Designing a minibinder for a tryptophan repeat protein

Our target is a tryptophan repeat gene family protein from a Candidatus Woesearchaeota archaeon.

Target sequence: MKKLTPEQIENIRKDPNKWDWQDLSIIYKLTESFIKEFQDRVDWWAVSANQELSEDFIREFQDKVYWGWTSYYKQLSEDFIREFQDKVDWYRLVNSQKFSESFFLEFKNKLFHEEYFKNCCYYKNYHNIKHFLKYGMKLDDDLKKCLIR

Starting binder: KKAEIDRIYAQARREHDRMEAAKAKLFGGEPLSDADLEALEGLDHDFMERLMQSFERIREIADQ

Predicted complex (target, then binder):
Amino acid sequence: MKKLTPEQIENIRKDPNKWDWQDLSIIYKLTESFIKEFQDRVDWWAVSANQELSEDFIREFQDKVYWGWTSYYKQLSEDFIREFQDKVDWYRLVNSQKFSESFFLEFKNKLFHEEYFKNCCYYKNYHNIKHFLKYGMKLDDDLKKCLIR
Amino acid sequence: KKAEIDRIYAQARREHDRMEAAKAKLFGGEPLSDADLEALEGLDHDFMERLMQSFERIREIADQ
Repeated sequence: MKKLTPEQIENIRKDPNKWDWQDLSIIYKLTESFIKEFQDRVDWWAVSANQELSEDFIREFQDKVYWGWTSYYKQLSEDFIREFQDKVDWYRLVNSQKFSESFFLEFKNKLFHEEYFKNCCYYKNYHNIKHFLKYGMKLDDDLKKCLIR
Repeated sequence: KKAEIDRIYAQARREHDRMEAAKAKLFGGEPLSDADLEALEGLDHDFMERLMQSFERIREIADQ
């Protein structure tokens, strides 16, 4: 990604309406302070997919970020996931994260589904696969095929 | 150049929005239309990666 120069940033501040915010949000690496300054202009779908956002920034902008993207690409702490358990995309998290055993057990009722096991197998997330197996995921012929690939 | 970027963006955004809407109906227990079923059938494990590749293509075009 390109970086904005100080001159470009000053020009954006002078006339924000002359800039393509879709393209800025995809093509340039944006700082959190820049995104916050222009929070009503940036493309939040593109920002969520393309920019590096801290957990504190995501918390501040929890109603603007796209949780599918943050759950797909971001490594999130277990405490953060617990705080936002009603916003995160659990299907994508089970693929993207490596859950501790205690965290998996805490959220077993959300995680213990055949479709989530299949997703882990596709992405070869063997760390989480072992949790499903240890805690009694029953393997029919279709699920056994997911392990073999 | 800009027109090609906008086409790639618009297609990726439509695909994402169709998929999210179909998923919301599925998990909400709402009836699924033929278009919803088509969106869900088109979803494979690489769906989000294909959308990310659209952003990479946009950046490549912008660098030309």

Every structure and binding outcome here is predicted, not measured.

1. We begin with binder Phe55 to Tyr. The phenylalanine, on helix 3, nestles among target Ile26, Trp45, Ala46, Ala49, Asn50 and Trp69. Against the starting design, our incumbent, the mutation lowers predicted affinity. Tyrosine keeps only Ile26 and Asn50, and its hydroxyl may be unwelcome in this largely nonpolar pocket.

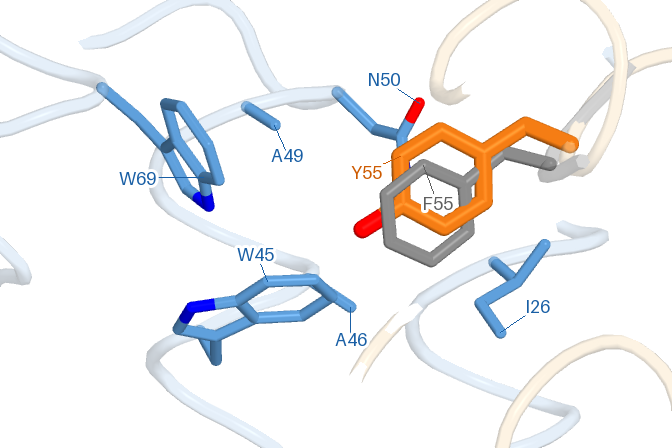
Phe55 to Tyr near target Ile26, Trp45 and Trp69, with the old side chain gray, the new one orange and target residues blue. In every panel, a dashed line is a polar contact in that particular model; only those that persist from model to model count as bonds in the text.

2. Next come Lys2 to Asn and Phe55 to Thr. The lysine forms salt bridges with target Asp20 and Asp23, and the phenylalanine fills its pocket. The pair appears to compromise predicted binding severely. The mutant cannot be placed reliably on the target, and losing either the charge or the ring could be responsible.

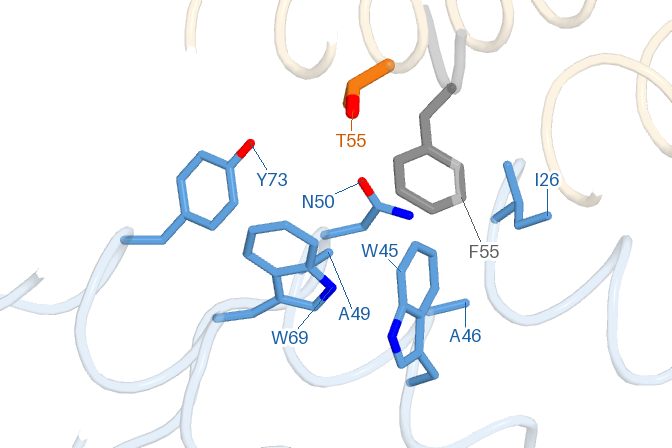
Phe55 to Thr, with target Ile26, Trp45, Trp69 and Tyr73.

3. Now take Ile58 to Leu and Asp63 to Asn, which change a contact with target Ile26 and a salt bridge to target Lys2. With these, modelled binding weakens sharply. Leucine still reaches Ile26, while asparagine offers Lys2 only a hydrogen bond. The lost charge is a plausible cause, though leucine's shape may matter too.

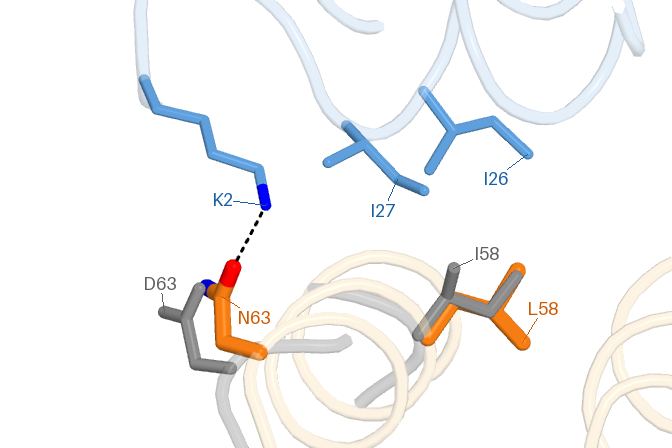
Ile58 to Leu and Asp63 to Asn, with target Lys2, Ile26 and Ile27.

4. On helix 1, we try Arg13 to Ile. The arginine lies against target Trp45 and hydrogen-bonds to Tyr66. Relative to the incumbent, this greatly lowers predicted affinity, and no dependable bound structure emerges. Isoleucine probably lacks both the reach and the polar tip that this site needs.

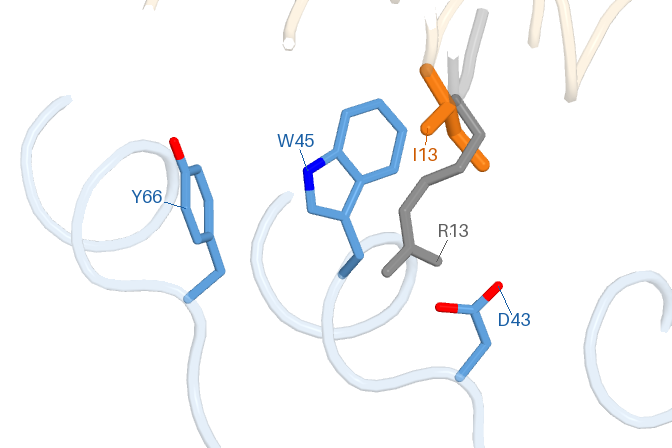
Arg13 to Ile, with target Asp43, Trp45 and Tyr66.

5. A turn further along is His16 to Tyr. The histidine touches target Trp45 and hydrogen-bonds to it. This mutation appears to boost predicted binding, and the mutant becomes the incumbent. Tyrosine gives up that bond but meets target Trp45, Tyr66 and Trp69 together, suggesting that broader aromatic contact is worth more.

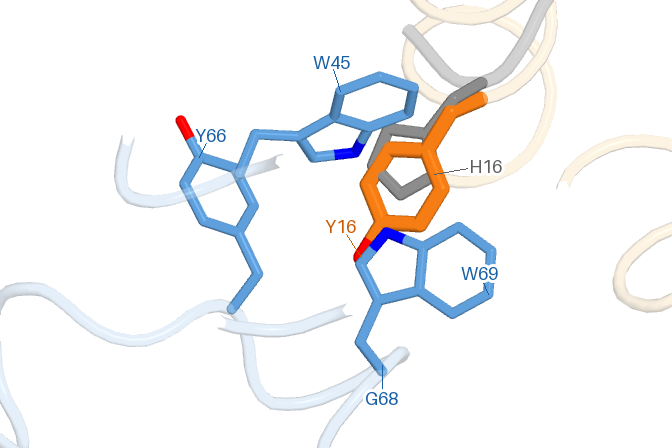
His16 to Tyr, with target Trp45, Tyr66, Gly68 and Trp69.

6. Consider Phe47 to Trp, where the original ring only grazes target Arg92. With this mutation, computed binding weakens. Tryptophan finds no lasting partner on the target, so the contacts say little about why.

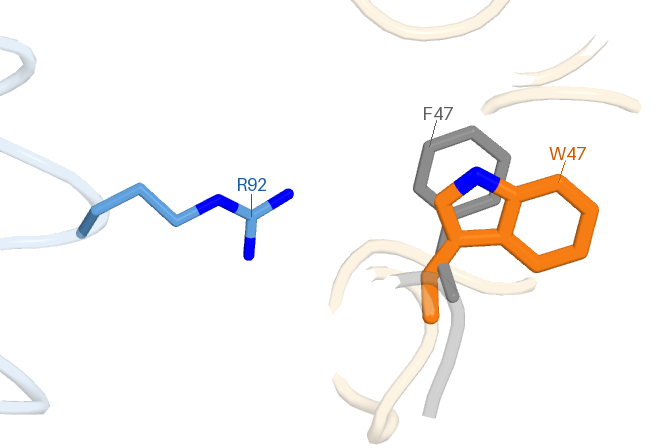
Phe47 to Trp, with target Arg92.

7. Here we pair Tyr16 to Leu with Leu43 to Ala. Tyr16 spans the target's aromatic cluster, and Leu43, on helix 2, rests against target Tyr91. Compared with the incumbent, predicted affinity falls steeply. The new leucine retains only Trp45, and alanine loses Tyr91. Both changes remove nonpolar contact, and either could account for the drop.

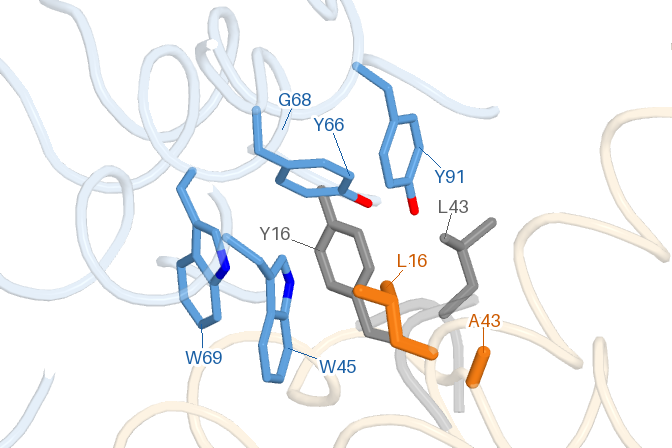
Tyr16 to Leu and Leu43 to Ala, with target Trp45, Tyr66, Trp69 and Tyr91.

8. We turn to Ala12 to Leu and Arg59 to Glu. The alanine brushes target Trp45. The arginine stretches across target Met1, Ile26 and Ile27, hydrogen-bonding to Asn50 and the Ile26 backbone. The combination appears to compromise modelled binding badly. Leucine settles against Trp45, but glutamate merely skims Met1 and Ile26. The missing hydrogen bonds are the likelier cause.

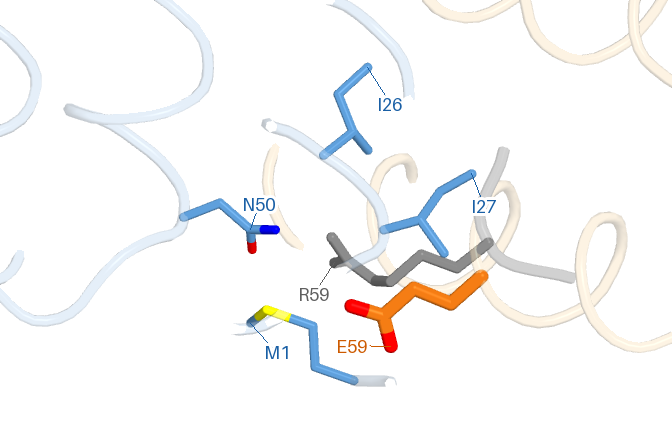
Arg59 to Glu, with target Met1, Ile26, Ile27 and Asn50.

9. This mutant combines Tyr16 to Arg with Arg59 to Leu, replacing the ring at the aromatic cluster and that same hydrogen-bonding arginine. Predicted binding weakens markedly. Arg16 keeps target Trp45 and Tyr66 but loses Trp69. Leu59 touches target Met1 and Ile27 but has no side-chain donors, and binder Asp63 also loses its salt bridge. We cannot separate the two mutations' effects.

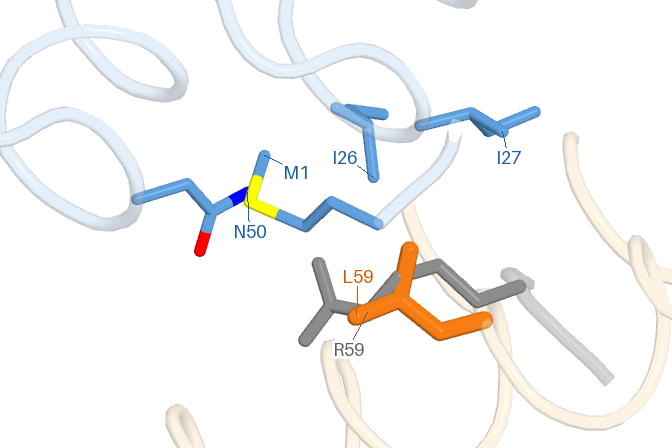
Arg59 to Leu, with target Met1, Ile26, Ile27 and Asn50.

10. Next are Ala12 to Trp and His45 to Tyr. Ala12 sits at the edge of target Trp45. His45, in a binder loop, touches target Tyr122 and Tyr123, hydrogen-bonding to the first and, through backbone, to the second. Against the incumbent, the pair lowers expected affinity. Trp12 still only grazes its neighbour, while Tyr45 loses the Tyr122 bond and the packing against Tyr123. The extra bulk seems to buy little.

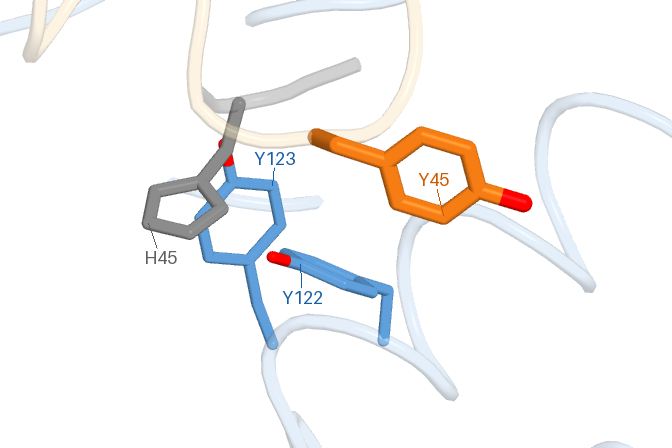
His45 to Tyr, with target Tyr122 and Tyr123.

11. Now Met52 to Val accompanies Phe55 to Tyr. The methionine touches target Trp69 and Tyr73, beside the phenylalanine's pocket. Together they appear to compromise predicted binding heavily. The shorter valine loses Tyr73, which may contribute. Tyr55 keeps the pocket contacts this time, so any cost it carries may come from burying a hydroxyl.

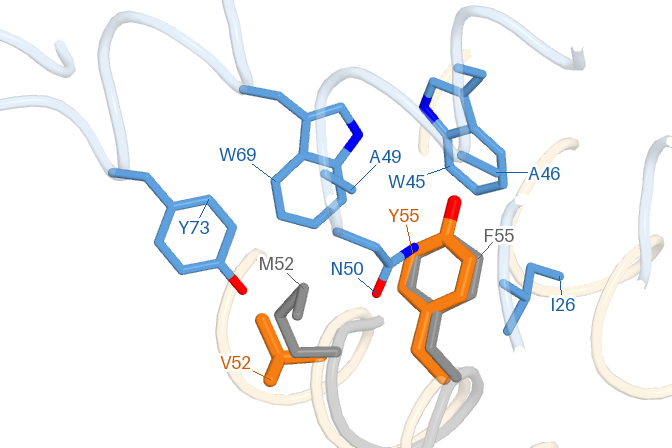
Phe55 to Tyr and Met52 to Val, with target Ile26, Trp45, Trp69 and Tyr73.

12. We come to Leu37 to Arg and His45 to Gly. Leu37 has no regular target partner, while His45 engages target Tyr122 and Tyr123. With these mutations, predicted binding improves, and we carry both forward. Arg37 stays clear of the target, and Gly45 keeps only the backbone hydrogen bond to Tyr123. The contacts don't explain the gain, though glycine might relax the loop.

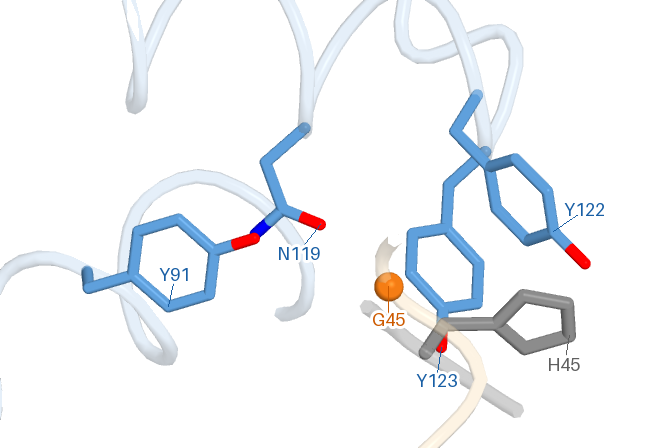
His45 to Gly, with target Tyr91, Asn119, Tyr122 and Tyr123.

13. Take Tyr9 to His with Tyr16 to Asp. Tyr9 contacts target Gln22, Ile26, Asp43 and Trp45 and hydrogen-bonds to Asp43, while Tyr16 covers the aromatic cluster. Relative to the incumbent, modelled affinity drops. His9 keeps only Gln22 and Ile26. Asp16 loses Trp69 but hydrogen-bonds to target Trp45 and Tyr66 and forms a salt bridge with Arg92. These polar gains apparently fail to make up for losing the tyrosines.

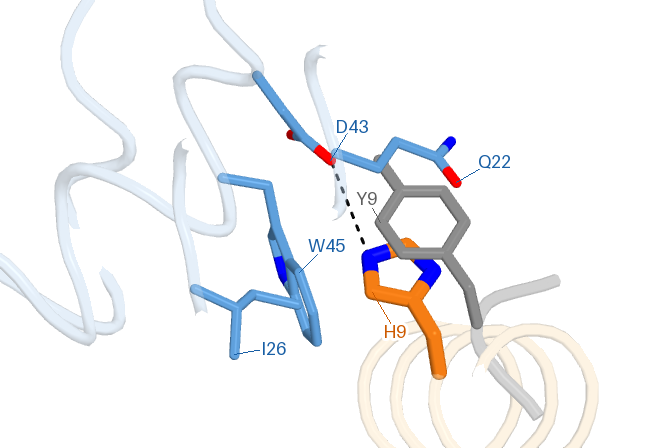
Tyr9 to His, with target Gln22, Ile26, Asp43 and Trp45.

14. Here Asp6 to Glu joins Phe55 to Tyr in the pocket. The aspartate hydrogen-bonds to target Gln22, close to the like charge of Asp23. The pair appears to compromise computed binding severely. Glutamate keeps its bond but also approaches target Asp20, and Tyr55 loses Trp69. Added repulsion may compound the hydroxyl's cost.

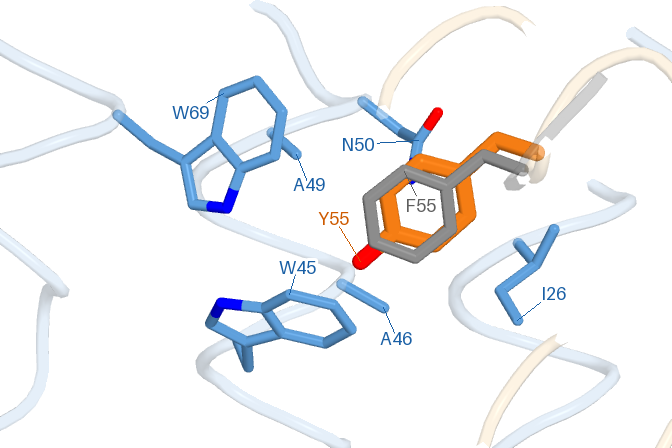
Phe55 to Tyr, with target Ile26, Trp45, Ala49, Asn50 and Trp69.

15. On helix 2, we try Ala39 to Thr and Glu41 to Lys. Neither original residue holds a contact with the target. With the pair, predicted binding improves, giving us a new incumbent. The replacements also stay off the interface, but binder Asp44 gains a backbone hydrogen bond to target Tyr91. The effect may be indirect, through loop position or overall charge.

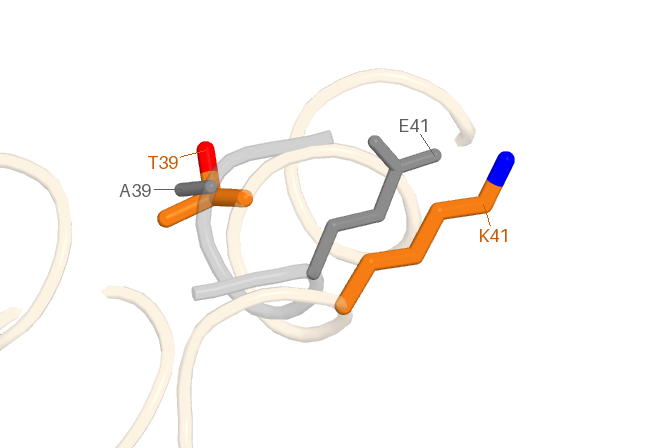
Ala39 to Thr and Glu41 to Lys, with no target residue near enough to draw.

16. This mutant carries Tyr16 to Trp and Leu43 to Ser. Tyr16 meets target Trp45, Tyr66 and Trp69, while Leu43 leans on target Tyr91 and makes a backbone hydrogen bond to it. Predicted affinity stays about level, so we keep the incumbent. Tryptophan adds target Gly68 and Arg92 to its contacts, while serine trades Tyr91 for Tyr122. A gain and a loss may be cancelling.

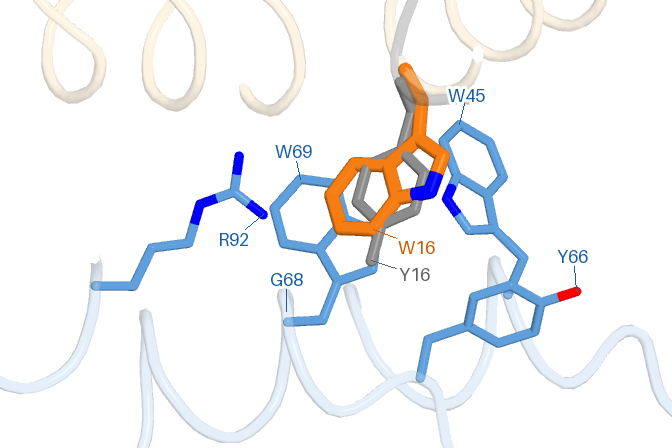
Tyr16 to Trp, with target Trp45, Tyr66, Gly68, Trp69 and Arg92.

The best design overall is mutant 15, carrying His16 to Tyr, Leu37 to Arg, Ala39 to Thr, Glu41 to Lys and His45 to Gly. It is predicted to bind far better than the start, with a confidently modelled interface.

Final binder: KKAEIDRIYAQARREYDRMEAAKAKLFGGEPLSDADRETLKGLDGDFMERLMQSFERIREIADQ

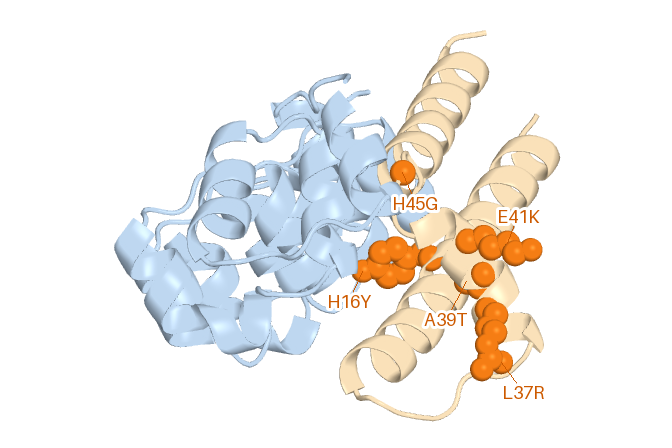
The final complex, target pale blue and binder pale orange, with side chains that differ from the start as orange spheres.

So what does this target want? The predictions favor broad contact with its aromatic surface around Trp45, Tyr66 and Trp69. Single mutations give the clearest support, pointing to tyrosine at binder position 16, a long, hydrogen-bonding arginine at 13 and phenylalanine in the pocket at 55.

Paired mutations suggest, less firmly, keeping binder Tyr9 for target Asp43, Met52 for Tyr73, Leu43 for Tyr91, and Arg59 for Asn50 and the Ile26 backbone. They also favor complementary charges at the ends, with binder Lys2 facing target Asp20 and Asp23, and binder Asp63 facing target Lys2. Binder position 45 can manage with backbone contact alone.

The predictions argue against a hydroxyl at binder position 55 and tryptophan at 47 and, more tentatively, against nonaromatic residues at 16, extra bulk at 12 and a longer acidic side chain at 6.